# A minibinder against a putative pre-16S rRNA nuclease

A binder at this site has to cover exposed hydrocarbon side chains while accommodating the charges and backbone polar groups between them. The target is a putative pre-16S rRNA nuclease from the Parcubacteria group, and the site spans a loop, a short strand and a helical surface. The binder has 65 residues in three helices. All structures and binding effects here are computed, and none is measured.

Target sequence: MNYLGIDYGEKRIGLAKGDDRLKIATPFKTIINGPGLLNELADIVKTEVVEKIIVGVPVSFDGRKNDFADKITEFAEDVEARTDIPVEVVNEIFSSKMAAENSQKIDESSAALILQTYLDRLY

Starting binder sequence: NILNEIAIYFLEKFYRGMAEGADASELLEVARAHYEFFSKISEISEPVLKAFEKLIEILEERAKQ

The predicted pose of the binder on its target:
């Protein structure tokens, strides 16, 4: 089964790829969070033969939910509706460590960690 | 820095994969992708990059067998 990991940001979306055979996630690419996002994701899902999507949602230090978590949940619903690919939202805790670094390499690395954490739970 | 921590985390995944009997050719392909990704990042330390190079060398030798 082929997976896509997503680090959803307000300006940029980090992507990573992996599968359930090797179970090692790989940083893939960064795309712009703009009007064409869902269509671009649909193209990527088709091209990479993605069968499941994993979206990370940050957990705050005190565990409180925020409006950004709601945006991520809505995004996940929109992606599933556009692509017909199952989307699972997972909690991630490393985004606070990455907040001071704002680069495409950070976004892709974060997506790879999100996906890798999910892959580690399989089996 | 966090990028070095991430790179080291994935190094450990590759070595674990080898120990668990994962296919060396498949591990090699993915390890090369990680090395290419991290080698372009100025914040990645030279020892970490050298560790990836060593991993790739080991995988190349195993893939020949």

Each design is made from, and compared with, the best one so far, called the working design.

## The target's strand and adjoining loop

The predicted effect of His34Tyr on binding is strongly negative. On binder helix 2, His34 hydrogen-bonds to the backbone of target Ala25 and rests against Thr26. Tyrosine keeps both contacts and adds packing against target Ala25 and Pro27. The contacts do not explain the loss, though the larger ring may fit poorly beside the strand. His34 stays.

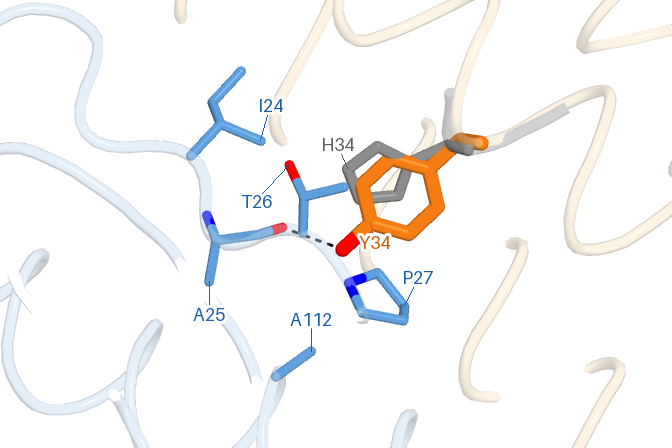
His34Tyr, with the old side chain in gray, the new one in orange, and target Ile24, Ala25, Thr26, Pro27 and Ala112 in blue. Dashes in these pictures mark polar contacts in a single prediction; the text follows the consensus of the predictions, so the two can differ.

Computationally, the binder carrying Ala22Lys binds more favorably than the working design. Ala22, in a binder loop, only grazes target Leu22. Lysine lies against that leucine and hydrogen-bonds to its backbone, so it probably helps by offering both a hydrocarbon stem and a polar tip. The edit is carried forward.

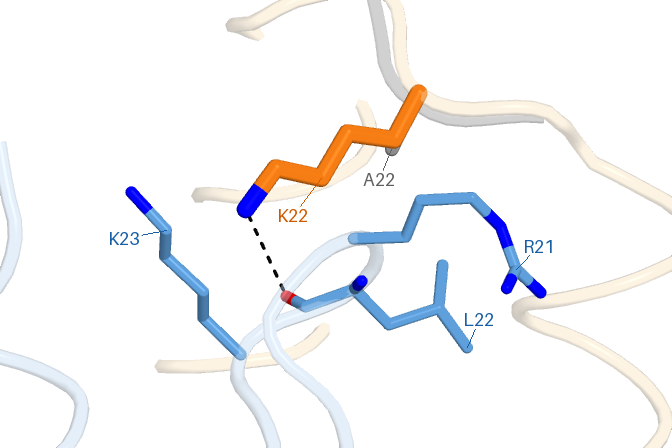
Ala22Lys beside target Arg21, Leu22 and Lys23.

## The target's helical face and the binder's periphery

By the model's reckoning, the Tyr9Phe variant is as good a binder as the working design. This helix 1 ring still covers target Leu113 and Gln116 but loses its hydrogen bond to Asp120, suggesting that the hydroxyl adds little. Tyr9 is retained.

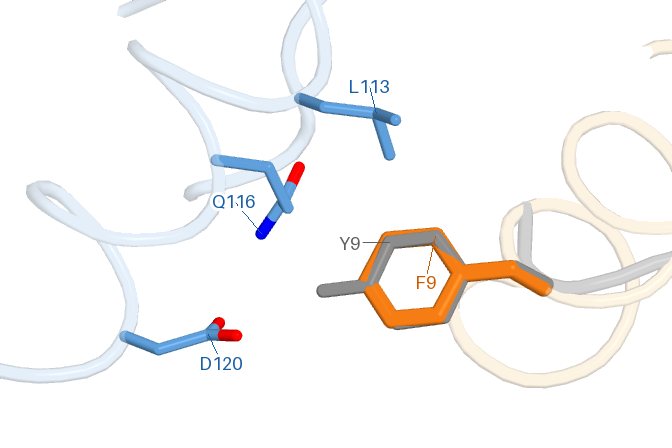
Tyr9Phe with target Leu113, Gln116 and Asp120.

The computed effect of Lys54Glu is neutral. Neither side chain makes lasting contact with the target from helix 3, which probably explains why the charge reversal is tolerated. The edit is set aside.

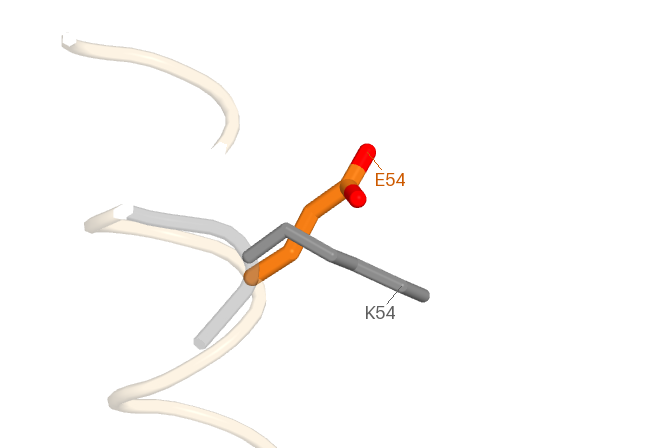
Lys54Glu, with no target residue near enough to draw.

With Ile2Arg and Ala33Ile together, computed binding is less favorable than for the working design. On helix 1, arginine touches target Met98 just as isoleucine does. On helix 2, Ile33 settles against target Thr26, which alanine hardly reaches. A charge beside methionine or crowding at the strand could be responsible, but the edits are not tested separately. Neither is kept.

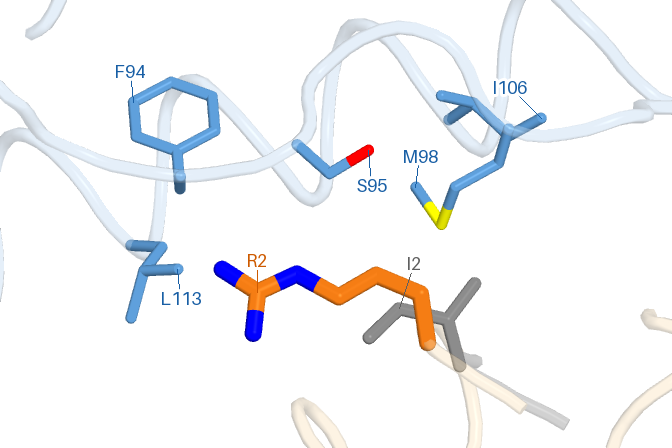
Ile2Arg near target Phe94, Met98, Ile106 and Leu113.

The model rates Lys13Asn a weaker binder than the working design. Lys13 extends from helix 1 along target Ile24 and Gln116 to form a salt bridge with Asp120. Shorter, uncharged asparagine only brushes these residues, so reach and charge may both matter. Lys13 stays.

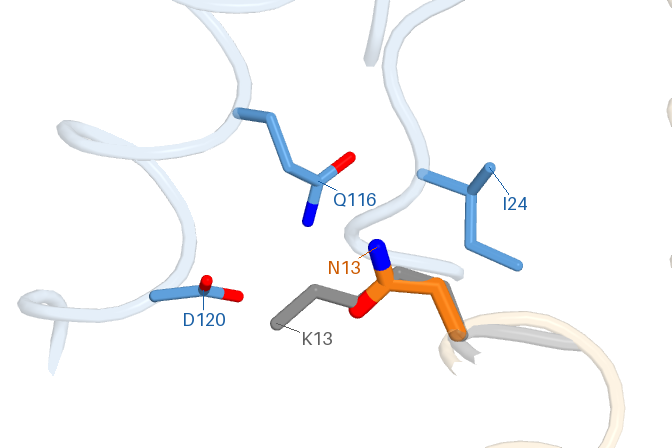
Lys13Asn with target Ile24, Gln116 and Asp120.

## Around the target's Leu22 and Ile24

The predicted effect of Phe10Leu with Phe14Tyr, both on helix 1, is strongly negative. Phe10 contacts target Ala25, Ala112 and Gln116, whereas leucine reaches only Gln116. Tyr14 keeps the contact with target Ile24 but brings a hydroxyl toward a nonpolar neighbor, a possible cost. Binder Arg16 gains bonds to the target's Lys23 backbone and Asp120, while binder Lys22 loses its hydrogen bond, and Val30 its packing, with target Leu22. This design alone cannot apportion the loss, and the pair is dropped.

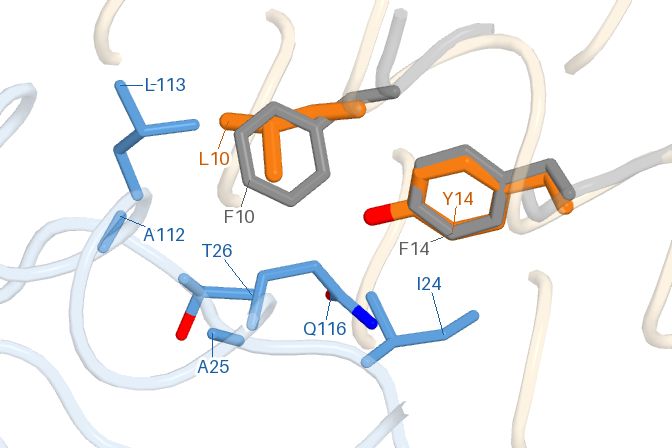
Phe10Leu and Phe14Tyr near target Ile24, Ala25, Ala112 and Gln116.

Computationally, Lys22Arg with Leu27Phe compares unfavorably with the working design. In the binder loop, arginine gives up lysine's hold on target Leu22 and merely skims target Arg21. On helix 2, Phe27 keeps contact with target Leu22 and adds Ile24, but binder Phe10, Lys13 and Val30 each lose some packing. The lost loop bond, displacement by the larger ring, or both could account for this. Neither edit is adopted.

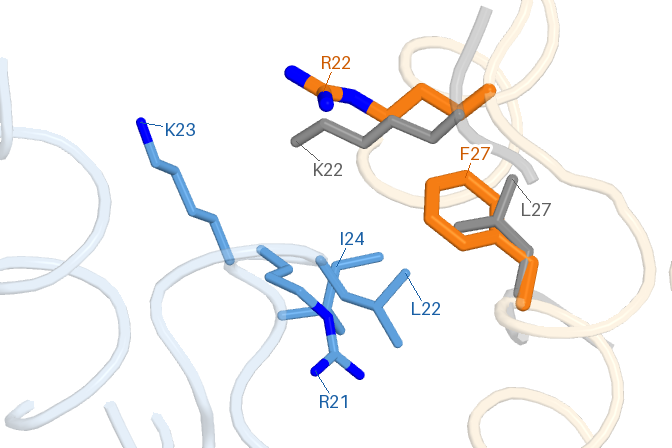
Lys22Arg and Leu27Phe with target Arg21, Leu22, Lys23 and Ile24.

## The strand and the target's Lys105

By the model's reckoning, the variant with His34Gln and Ile41Glu binds more weakly than the working design. Glutamine preserves the bond to the target's Ala25 backbone but loses one that His34 makes to Thr26 in the working design. In the loop after binder helix 2, Glu41 lies against target Lys105 as isoleucine does, with no salt bridge despite the opposite charges. Binder Val30 also leaves target Leu22. Both edits are discarded.

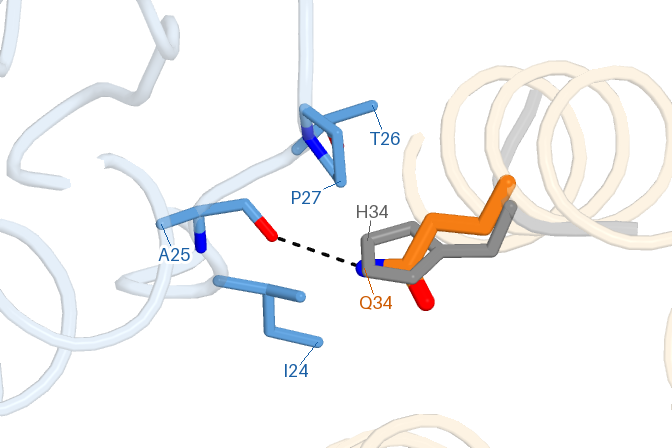
His34Gln with target Ile24, Ala25, Thr26 and Pro27.

The modelled effect of His34Gln with Ile41Lys is also negative. Gln34 again lacks the hydrogen bond to target Thr26, although it now touches Pro27. Lys41 scarcely meets target Lys105, perhaps through repulsion, and binder Phe37 loses contact with that lysine. Glutamine is common to both designs, but so is the removal of Ile41, leaving the cause unresolved. His34 and Ile41 stay.

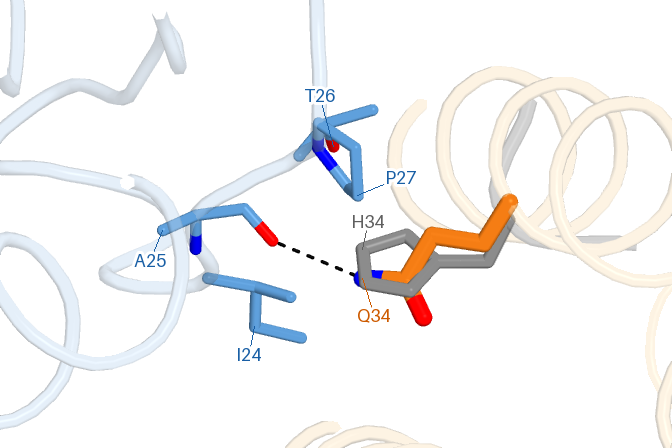
His34Gln beside the target segment from Ile24 to Pro27.

## Binder helix 1 and the flanking surfaces

Computationally, the binder carrying Phe10Leu and Ser42Pro binds more favorably than the working design. Leu10 again keeps only target Gln116, and neither residue at loop position 42 has a persistent target contact. Binder Arg16 gains a hydrogen bond to the target's Lys23 backbone, a salt bridge with Asp120 and packing against Tyr123. Target Leu22 loses its hydrogen bond from binder Lys22 and its contact with Val30.

Most of this rearrangement also appears with Phe10Leu and Phe14Tyr, so it cannot by itself explain the gain. Proline may stiffen the loop, and Tyr14 may have harmed the earlier pair, but neither is tested alone. Both Phe10Leu and Ser42Pro are carried forward.

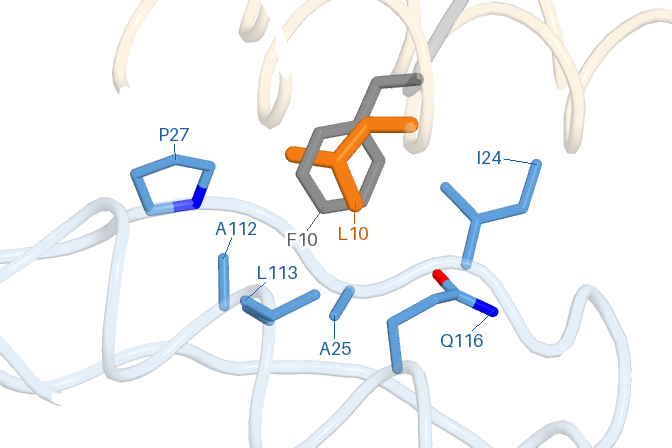
Phe10Leu near target Ala25, Ala112, Leu113 and Gln116.

The model puts Ser45Glu level with the new working design. Neither side chain at this binder loop position steadily engages the target, so the added charge seems to have no partner there. Ser45 stays.

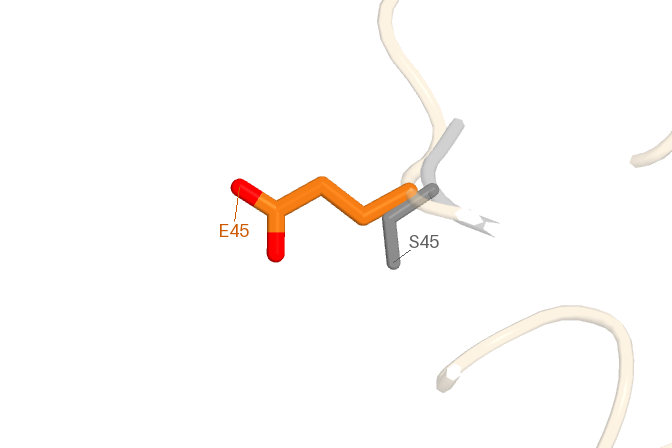
Ser45Glu, with no target residue within drawing distance.

The predicted effect of Glu26Met is neutral. On helix 2, Glu26 forms a salt bridge with target Arg21 and touches Leu22, while methionine lies against both. Nonpolar contact may compensate for the lost charge pair. Glu26 is retained.

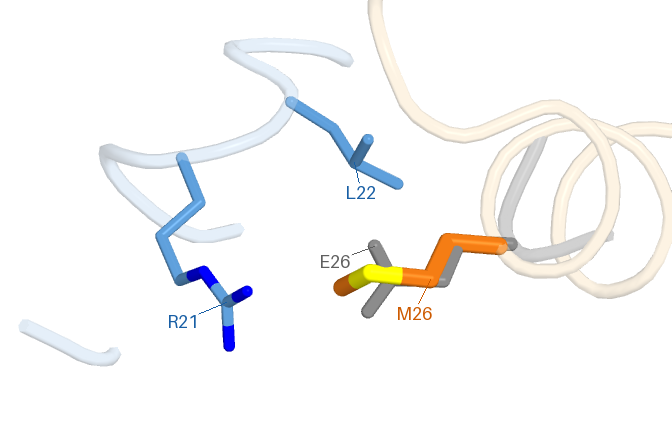
Glu26Met with target Arg21 and Leu22.

Computed binding with Ile6Arg and Tyr9Glu is far less favorable than for the working design. On helix 1, Ile6 covers target Ser109 and Leu113, and Tyr9 covers Leu113 and Gln116 while bonding to Asp120. The variant cannot be placed reliably on the target, so its contacts are unknown. Charges probably suit Leu113 poorly, and glutamate may repel Asp120. The pair is dropped.

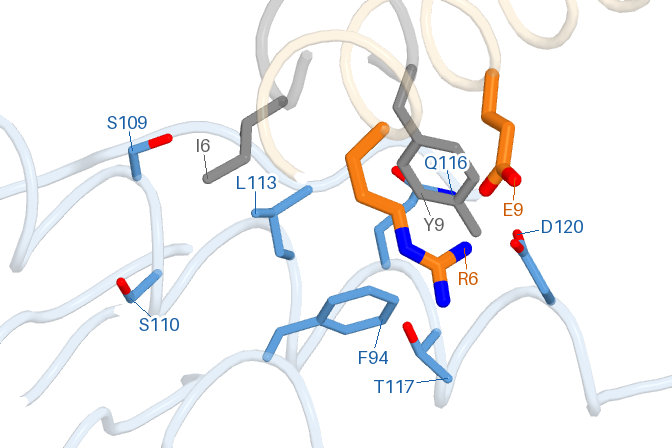
Ile6Arg and Tyr9Glu with target Ser109, Leu113, Gln116 and Asp120.

## Binder helices 3 and 2

By the model's reckoning, the Glu53Arg variant binds about as well as the working design. As at neighboring position 54 on helix 3, neither charge finds a steady partner on the target. Glu53 stays.

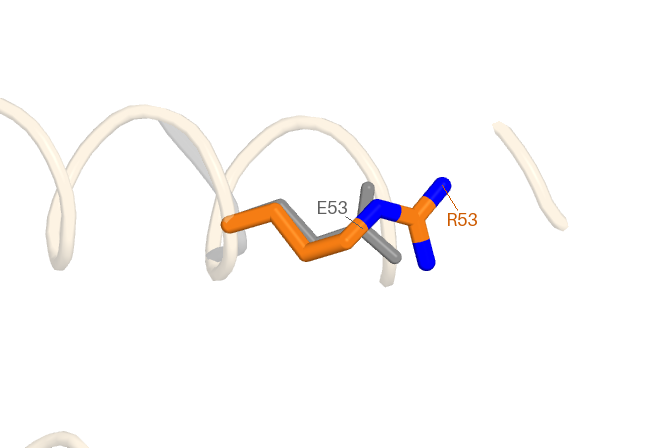
Glu53Arg, with no target residue close enough to show.

The predicted effect of Leu27Val is negative. Leu27 on helix 2 rests against target Leu22, which the shorter valine hardly reaches. Target Ile24 gains contact with binder Val30 but loses it with Lys13. Hydrophobicity without sufficient length seems inadequate here, and Leu27 is kept.

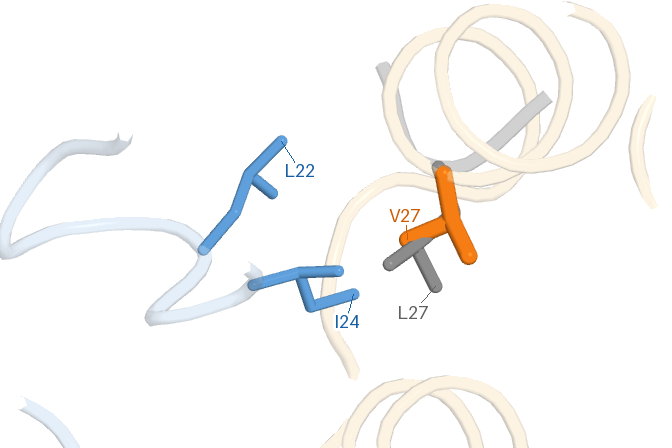
Leu27Val with target Leu22 and Ile24.

## The whole interface

The best design carries Ala22Lys, Phe10Leu and Ser42Pro. It is predicted to bind better than the starting binder, and its interface is modelled with confidence.

Final binder sequence: NILNEIAIYLLEKFYRGMAEGKDASELLEVARAHYEFFSKIPEISEPVLKAFEKLIEILEERAKQ

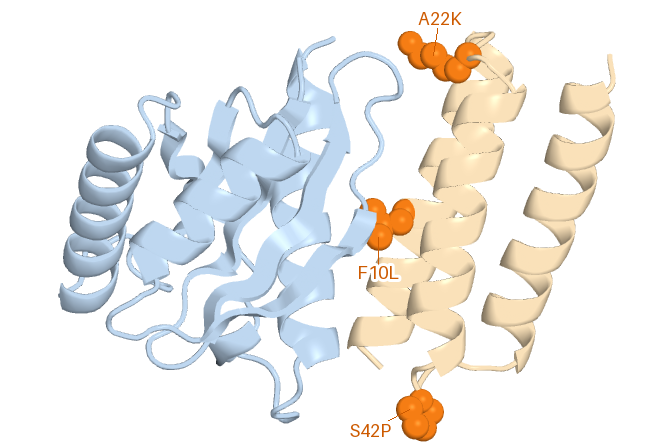
The final complex, with the target in pale blue, the binder in pale orange and side chains that differ from the start as orange spheres.

Along helix 1, the predictions favor nonpolar cover for target Leu113, from Ile6 and an aromatic ring at position 9 whose hydroxyl is optional. Long, positive Lys13 and Arg16 pair with target Asp120, and Phe14 covers Ile24. Leucine at binder position 10 is supported only alongside Pro42 and Phe14.

At the target's loop, they favor lysine at binder position 22, which in the final design bonds to the backbone of target Arg21, and leucine at 27. Binder position 26 accepts glutamate or methionine. His34 is the preferred partner for the strand, with hydrophobic Phe37 and Ile41 against target Lys105.

The predictions argue against tyrosine at binder position 34 and shorter side chains at 13 or 27. On the less certain evidence of paired edits, they also discourage charges at 6, 9 and 41, tyrosine at 14 and glutamine at 34. Charge changes at 45, 53 and 54, which lack steady target contacts, offer no predicted gain.